# What does a small helical binder need to hold a histidine kinase-like ATPase domain?

What is the target? It is a histidine kinase-like ATPase domain protein from Peptoniphilus, and the sequence shown may be one domain of it. Domains of this family typically bind ATP.

Target sequence: MNRFKLIIPACSKYFGSVRLFVSGILSVENLCFDAIEDLKMAVTEGLNILILDGKKENIELEFILENKTMTAIINNFDIERDDQNDMAFMVLRCLVDEVTLEDNKLLIKKTCNE

What does the binding site look like? It lies mostly on helices. Asp34, Glu37, Asp38, Glu45, Asp83 and Asp86 give it acidic patches, while Met41, Leu52, Met87, Met90, Val91, Cys94 and Leu95 offer greasy surface. Arg19 and Lys110 add positive charge.

What is the binder? It is a 63-residue minibinder with three helices joined by loops.

Starting binder sequence: MRRRRFRRIFRRLIEHFSPEDLEDYAERRSERIKENKEDPDDGLEELVKLIRRYLEEARRARR

This is the structural model for those sequences.
Amino acid sequence: MNRFKLIIPACSKYFGSVRLFVSGILSVENLCFDAIEDLKMAVTEGLNILILDGKKENIELEFILENKTMTAIINNFDIERDDQNDMAFMVLRCLVDEVTLEDNKLLIKKTCNE
Amino acid sequence: MRRRRFRRIFRRLIEHFSPEDLEDYAERRSERIKENKEDPDDGLEELVKLIRRYLEEARRARR
Repeated sequence: MNRFKLIIPACSKYFGSVRLFVSGILSVENLCFDAIEDLKMAVTEGLNILILDGKKENIELEFILENKTMTAIINNFDIERDDQNDMAFMVLRCLVDEVTLEDNKLLIKKTCNE
Repeated sequence: MRRRRFRRIFRRLIEHFSPEDLEDYAERRSERIKENKEDPDDGLEELVKLIRRYLEEARRARR
């Protein structure tokens, strides 16, 4: 089980850095390109939810690769529900295989089946 | 293709959400796009562009 942690300021200008980190840690594995891209987009949308909700604290992300399953966790994901959050969660559900909110964490999973 | 995936997501969104909700979604994310105007790997920029184009066409049709 390969586990990675990343902490960034709550500022959208670093979202590209998160995507580069994800690409860097997953590109050396024999995983499908489209699944990695879907996960990166889902992570971006999860971060958007936090920033647009007004998050000011540093954001801690975890990434786990086990077999062909990529997991991204956004910690301290305590947000209020509104219509924009519903739309963002639909985007997430279209991109990845699992979207879970529990213990103030957003957990998203994508399995590479190819 | 990335473009085909965004079209699928876009279709889901317009089926379930009002133009007002779509406008808010696109506008709130446009601020991030301006901050990262030189990021070639903006993961969601194409989706926002599709939403904006749709809303422009809808506004013109309501004359």

How far can the effects below be trusted? Structures and outcomes alike are computed, not measured, so they are plausible but untested. Each mutant is compared with the parent sequence, the best design up to that point.

## What do phenylalanine in place of Leu13 and lysine in place of Asn36 do?

The pair is predicted to weaken binding, so the parent sequence stays. On helix 1, Phe13 keeps Leu13's contacts with the target's Met87, Met90 and Val91. In the loop after helix 2, Asn36 bonds to the backbone of target Ser12 and rests on target Lys13; Lys36 has only marginal contact. Lysine's positive charge probably sits poorly near target Lys13.

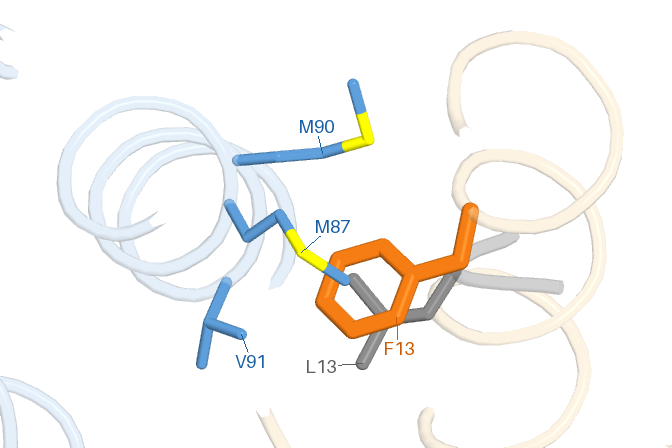
Phenylalanine in place of Leu13 (old side chain gray, new one orange, target residues blue), near target Met87, Met90 and Val91. Each close-up shows one of several predicted models, with close polar atoms joined by dashes; some don't hold up in repeat predictions, and the text doesn't count them.

## What follows from tyrosine in place of Leu13, isoleucine in place of Leu22, lysine in place of Arg32 and glutamate in place of Gly43?

A large predicted loss follows, and the parent sequence is kept. In it, Leu13 and Leu22 meet target Met87, and Arg32 on helix 2 reaches target Ser12 and Asn48. The model cannot place this mutant reliably, so contacts neither explain the loss nor assign it to one change.

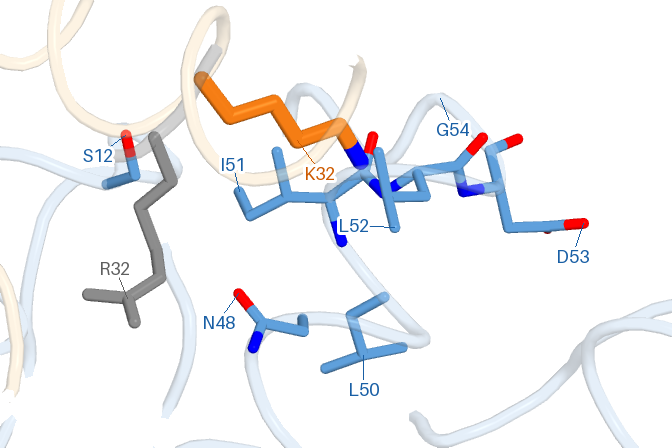
Lysine in place of Arg32, laid onto the earlier design's pose, near target Ser12, Asn48, Ile51 and Leu52.

## How does the binder respond to tyrosine in place of Phe17 and glutamate in place of Asp21?

The calculation sees essentially no difference, and the parent sequence stays. Tyr17, in the loop after helix 1, keeps Phe17's contacts with the target's Asp86, Met87 and Met90 and adds a hydrogen bond to Asp86. Glu21, at the start of helix 2, touches the target only lightly, as Asp21 does. The extra bond brings no visible benefit, perhaps because the aromatic ring already does most of the work.

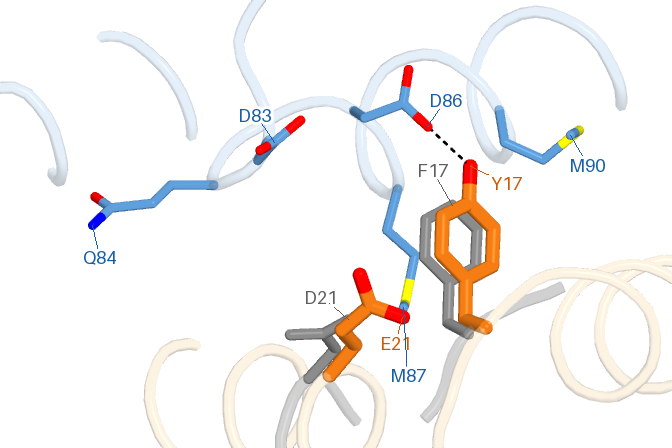
Tyrosine in place of Phe17 and glutamate in place of Asp21, near target Asp83, Gln84, Asp86, Met87 and Met90.

## What happens with methionine in place of Leu13, asparagine in place of Asp24 and proline in place of Arg29?

This mutant is disfavored by the calculation and is not carried forward. Met13 loses target Met90, and Asn24 loses Asp24's contact with target Gln84. On helix 2, Arg29 forms a salt bridge with target Glu45; Pro29 keeps only target Leu52. Proline has no charge to offer Glu45, a likely cost, although neighboring Arg28 now pairs with that residue.

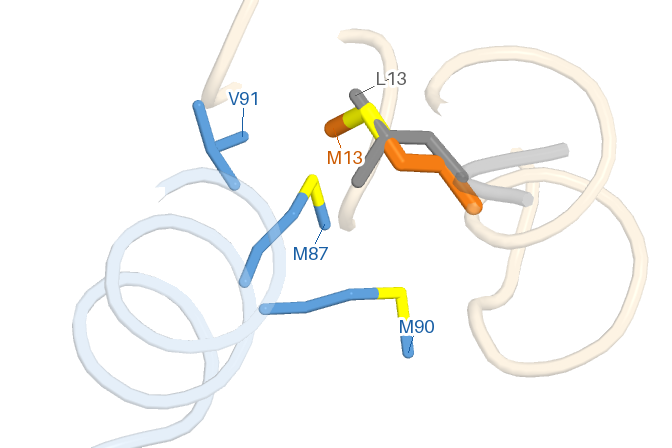
Methionine in place of Leu13, near target Met87, Met90 and Val91.

## What is the effect of proline in place of Leu13, tyrosine in place of His16 and methionine in place of Arg29?

The predicted effect is strongly negative, so the parent sequence stands. It has Leu13 and His16 against target Met90, and Arg29 paired with target Glu45. No dependable pose emerges for the mutant. Uncharged methionine cannot replace that salt bridge, which may contribute, but the three changes cannot be separated.

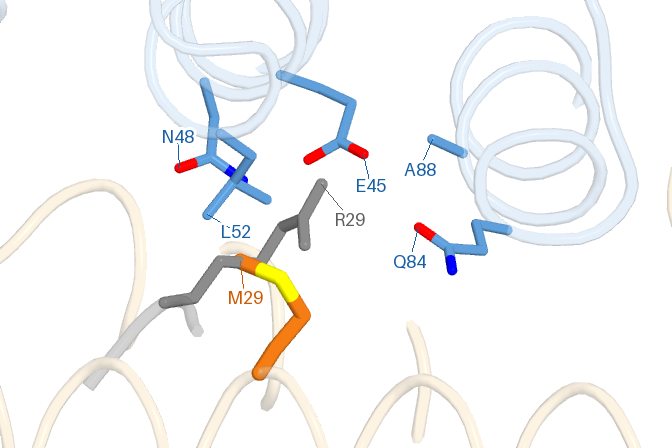
Methionine in place of Arg29, near target Glu45, Asn48, Leu52, Gln84 and Ala88.

## What do methionine in place of Asp21, alanine in place of Glu35, tryptophan in place of Gly43 and glutamate in place of Leu47 do together?

Together they are predicted to weaken binding, and the parent sequence remains. Met21 gains target Met87, and Trp43, on helix 3, gains target Met41 and Thr44. Ala35, like Glu35, contributes little. Leu47 rests on target Val91, but Glu47 hardly reaches it, plausibly because a charged group suits a greasy neighbor badly. Tyr25 also loses its contacts with target Glu45.

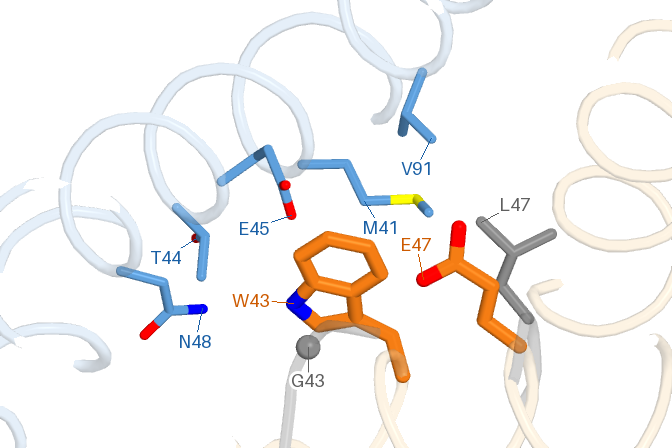
Tryptophan in place of Gly43 and glutamate in place of Leu47, with the old binder laid onto the new pose, near target Met41, Thr44, Glu45, Asn48 and Val91.

## Where do threonine in place of Asp21 and proline in place of Arg28 lead?

They lead to a predicted gain, and this mutant becomes the new parent sequence. Thr21 now rests on target Asp83, which Asp21 does not. Pro28 keeps Arg28's contact with target Leu52, and unchanged Arg29 gains a hydrogen bond to target Gln84. Removing a negative charge beside acidic Asp83 may help, though the two changes are not tested apart.

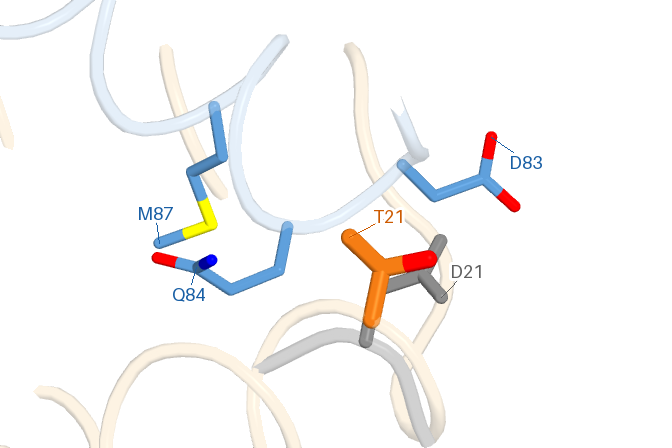
Threonine in place of Asp21, near target Asp83, Gln84 and Met87.

## How do tyrosine in place of Arg5, isoleucine in place of Leu22, isoleucine in place of Pro28 and aspartate in place of Gly43 fare?

They are disfavored by the calculation, so the parent sequence holds. On helix 1, Tyr5 trades Arg5's salt bridge with target Asp38 for a hydrogen bond, and adds contacts with target Cys94 and Leu95. Ile22 and Ile28 keep their old contacts. Asp43 meets target Met41 but sits near acidic Glu37. Losing Arg5's positive charge may outweigh the new contacts.

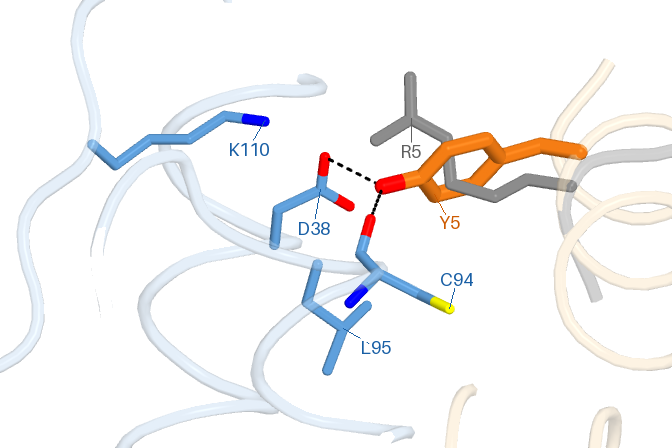
Tyrosine in place of Arg5, near target Asp38, Cys94, Leu95 and Lys110.

## What do methionine in place of Phe6, tryptophan in place of Ile9, leucine in place of Arg32 and aspartate in place of Gly43 achieve?

The predicted effect is positive, and this mutant becomes the parent sequence. Met6 keeps target Met41. Trp9 extends Ile9's contact with target Cys94 to Val91 and Leu95. Leu32 gives up Arg32's hydrogen bond to target Asn48 but meets target Ile51 and Leu52. Asp43 again lies near target Glu37. The larger greasy surface at 9 and 32 probably helps, but no change is isolated.

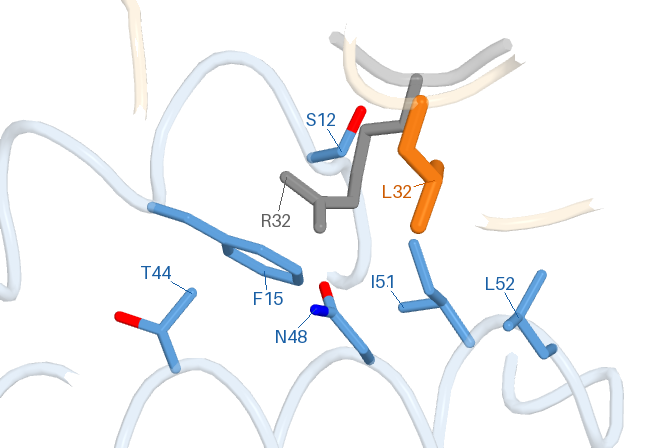
Leucine in place of Arg32, near target Ser12, Phe15, Thr44, Asn48, Ile51 and Leu52.

## What comes of lysine in place of Arg5, valine in place of Pro19, histidine in place of Arg29 and asparagine in place of Asp39?

A predicted loss comes of them, and the parent sequence is retained. Lys5 still pairs with target Asp34 and Asp38. Val19, like Pro19, has no steady contact, while Asn39 gains contacts with target Gly16 and Arg19. His29 swaps the salt bridge with target Glu45 for a hydrogen bond, and this weaker charge pairing is a reasonable suspect.

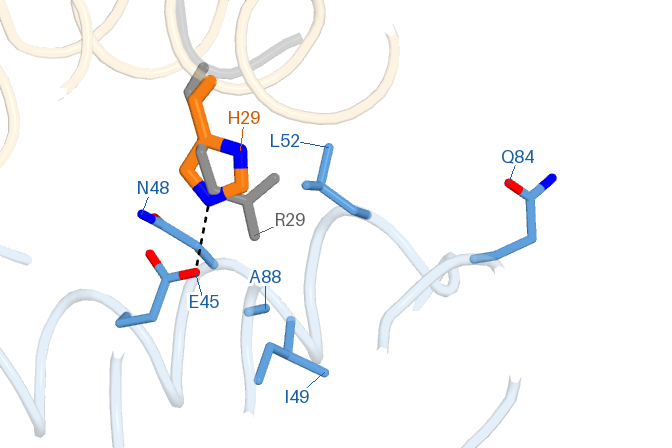
Histidine in place of Arg29, near target Glu45, Asn48, Leu52, Gln84 and Ala88.

## What do arginine in place of Met1, leucine in place of Met6 and tryptophan in place of Asp43 change?

They are predicted to weaken binding, leaving the parent sequence in place. Arg1 finds no steady partner, and Leu6 loses Met6's hold on target Met41. Trp43 covers target Met41, Glu45 and Val91, yet Arg5 loses its salt bridge with target Asp34. That lost charge pair may matter more than the added ring.

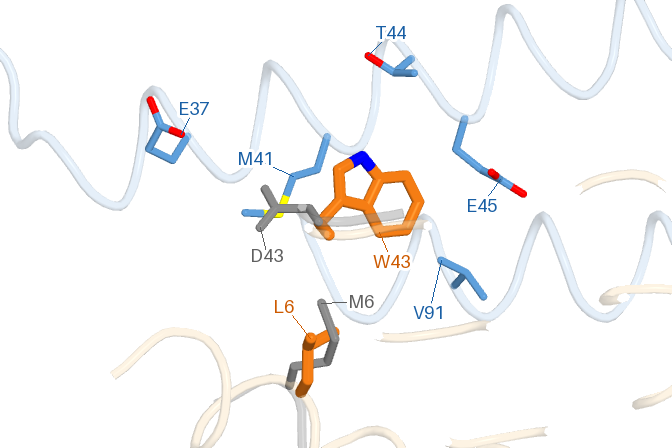
Tryptophan in place of Asp43 and leucine in place of Met6, near target Glu37, Met41, Thr44, Glu45 and Val91.

## How do lysine in place of Arg5, asparagine in place of Pro28 and alanine in place of Arg29 perform?

The calculation counts them as a loss, and the parent sequence continues. Lys5 keeps target Asp38 but not Asp34, which Arg2 now engages. Asn28 still touches target Leu52. Ala29 has no steady contact at all: it is too small and uncharged to replace Arg29's salt bridge with target Glu45, a likely part of the loss.

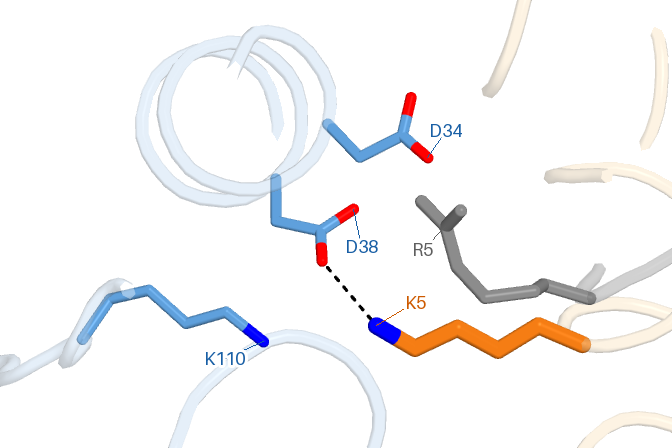
Lysine in place of Arg5, near target Asp34, Asp38 and Lys110.

## What happens in the loop with lysine in place of Pro40 and asparagine in place of Asp41?

Binding is predicted to weaken, so the parent sequence stays. Lys40 has the same faint contact with target Arg19 as Pro40. Asn41 still rests on Arg19 but loses Asp41's salt bridge with it. Both changes make the loop less negative beside a positive residue, which plausibly explains the result.

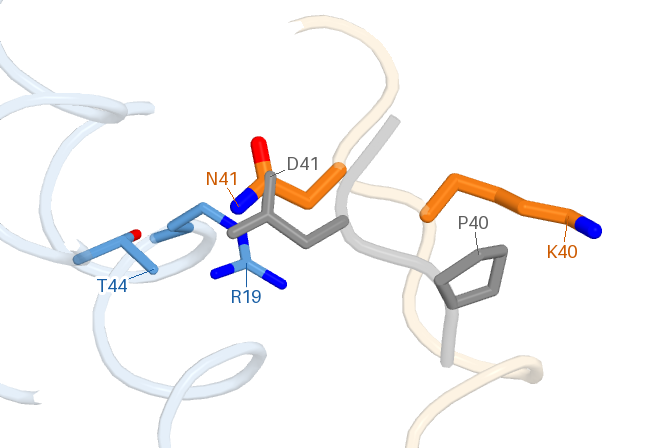
Asparagine in place of Asp41 and lysine in place of Pro40, near target Arg19 and Thr44.

## What do glycine in place of Pro28, histidine in place of Leu32 and methionine in place of Ile51 do?

They bring a large predicted loss, and the parent sequence is kept. It has Pro28 and Leu32 on target Leu52, and Ile51, on helix 3, against target Met87. The mutant has no reliable pose. Histidine is more polar than leucine and may suit that greasy patch poorly, but its share is unknown.

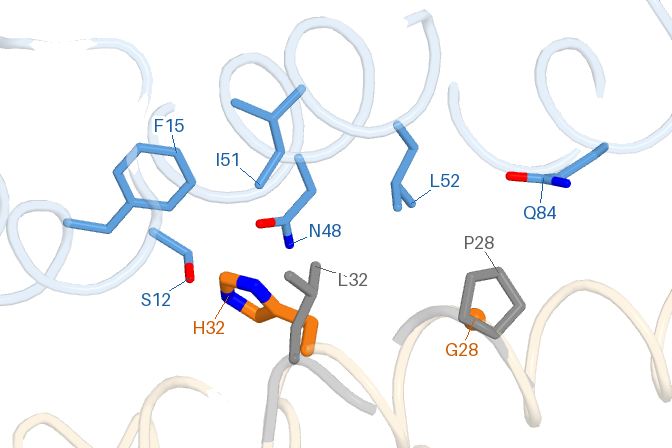
Histidine in place of Leu32 and glycine in place of Pro28, laid onto the earlier design's pose, near target Asn48, Ile51, Leu52 and Gln84.

## What is the result of lysine in place of Arg5, methionine in place of Leu22 and glycine in place of Asp24?

The result is favored by the calculation, and this mutant becomes the parent sequence. Lys5 keeps the salt bridges with target Asp34 and Asp38, and Arg2 now pairs with Asp34 too. Met22 still rests on target Met87, while Gly24 loses a backbone hydrogen bond to target Gln84. Extra positive charge near Asp34 may help; lysine at 5 alone is not shown to be the cause.

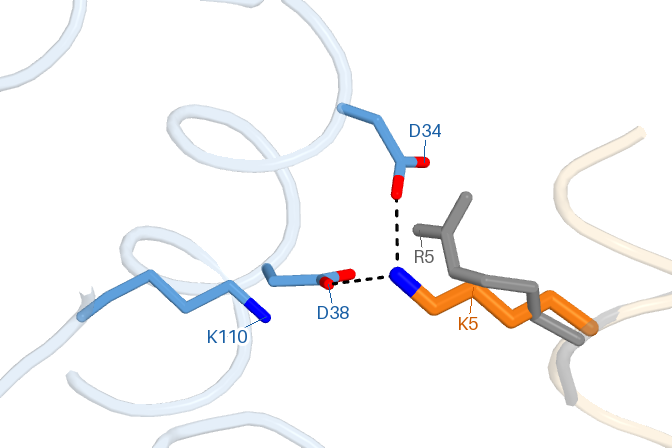
Lysine in place of Arg5, near target Asp34, Asp38 and Lys110.

## What do serine in place of Pro28, histidine in place of Arg29 and methionine in place of Leu44 bring?

They bring a predicted loss, so the parent sequence remains. Ser28 keeps target Leu52, and Met44 settles more firmly on target Met41 and Glu45. His29 again has a hydrogen bond to Glu45 instead of a salt bridge, and Asn36 loses its bonds to target Ser12 and Lys13. The weaker pairing at 29 is one plausible reason.

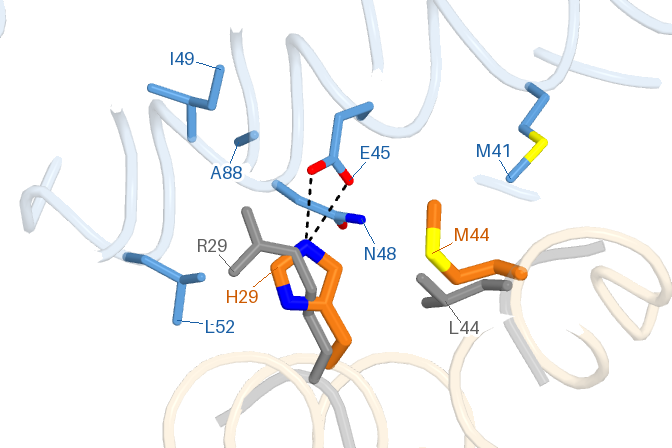
Histidine in place of Arg29 and methionine in place of Leu44, near target Met41, Glu45, Asn48, Leu52 and Ala88.

## How do lysine in place of Arg2, isoleucine in place of Arg12, glutamate in place of Asp39 and glutamine in place of Pro40 turn out?

The predicted effect is negative, and the parent sequence stands. Glu39 and Gln40 gain contacts with the target, including Gly16 and Asn48. On helix 1, however, Lys2 loses Arg2's salt bridges with target Asp34 and Asp38, Lys5 loses Asp34, and Ile12 barely meets target Met90. Lost charge pairing probably outweighs the loop's gains.

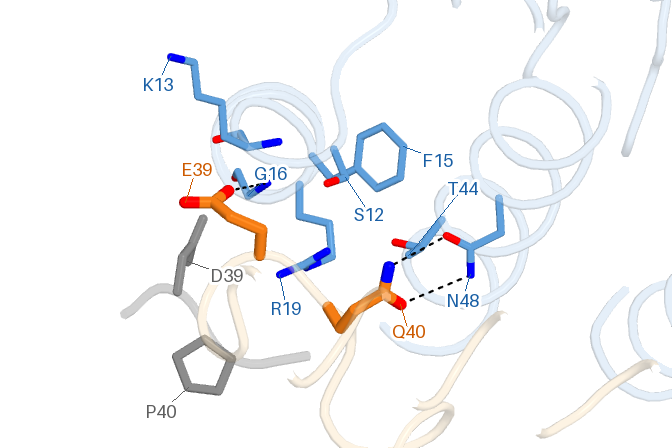
Glutamate in place of Asp39 and glutamine in place of Pro40, near target Ser12, Lys13, Gly16, Arg19 and Asn48.

## What do valine in place of Pro19, methionine in place of Leu44 and valine in place of Ile51 do?

They are strongly disfavored by the calculation, and the parent sequence is kept. There, Pro19 has no steady contact, Leu44 has slight ones, and Ile51 rests on target Met87. With no trustworthy pose for the mutant, the contacts leave the size of the loss unexplained.

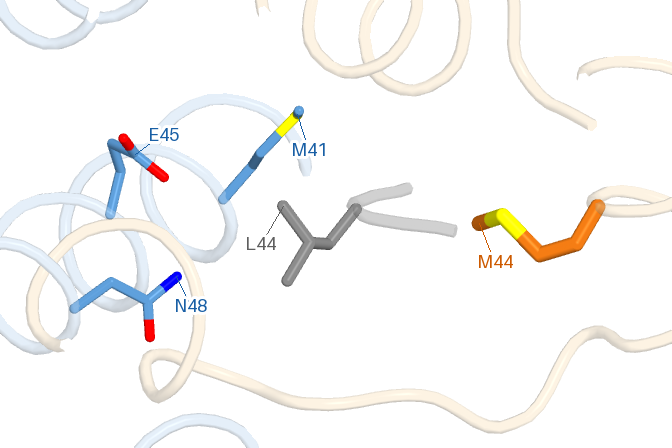
Methionine in place of Leu44, laid onto the earlier design's pose, near target Met41, Glu45 and Asn48.

## What follows from glutamine in place of Glu20, phenylalanine in place of Arg29, glutamate in place of Asn36 and tyrosine in place of Leu47?

A large predicted loss follows, and the parent sequence is unchanged. In it, Arg29 pairs with target Glu45, Asn36 bonds to target Ser12 and Lys13, and Leu47 meets target Met41 and Val91; Glu20 has no steady contact. The mutant cannot be placed confidently. Phenylalanine cannot supply Arg29's charge, a possible factor among four changes.

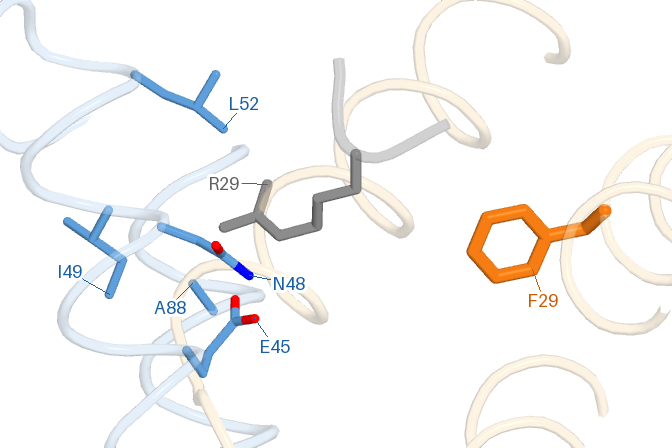
Phenylalanine in place of Arg29, laid onto the earlier design's pose, near target Glu45, Asn48, Leu52 and Ala88.

## Which design comes out on top?

The best is the mutant that brought in Lys5, Met22 and Gly24, which also carries Met6, Trp9, Thr21, Pro28, Leu32 and Asp43 from earlier gains. It is predicted to bind far better than the starting design.

Final binder sequence: MRRRKMRRWFRRLIEHFSPETMEGYAEPRSELIKENKEDPDDDLEELVKLIRRYLEEARRARR

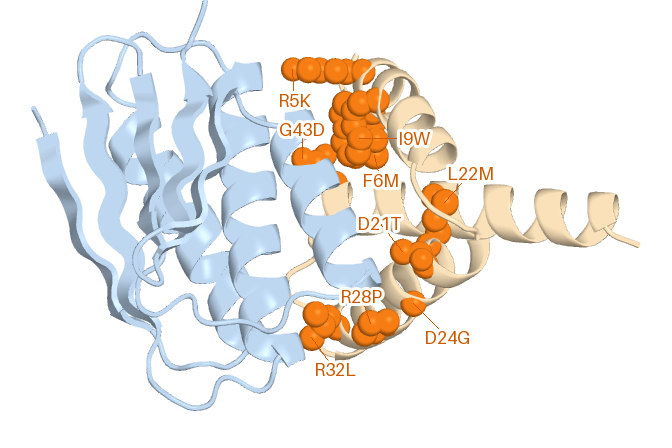
The whole final complex, with the target pale blue, the binder pale orange and the side chains that differ from the start shown as orange spheres.

## What does this target want from a binder?

The predictions favor positive charge at the start of helix 1, where Arg2 and Lys5 face target Asp34 and Asp38. Lysine at 5 appears in both gains and losses, so its advantage over arginine is unsettled. Further along, they favor Trp9 against Val91, Cys94 and Leu95, and leucine at 13, where every replacement tried comes with a loss. An aromatic ring suits position 17.

On helix 2, arginine at 29 looks most valuable: each substitute arrives in a losing mutant, always with other changes. Leucine at 32 suits the patch around target Leu52, and threonine at 21 appears in a gain. On helix 3, greasy Leu47 and Ile51 are best left alone. In the loop, Asn36 and negative Asp41 serve target Ser12 and Arg19.

What should a designer avoid? The predictions speak against giving up charge pairs with Asp34, Asp38, Glu45 or Arg19, and against polar or charged groups on the greasy patches. New contacts alone are no guarantee, as tryptophan at 43 shows in two losing mutants. Because most changes were tested in groups, these lessons are leads to test one at a time.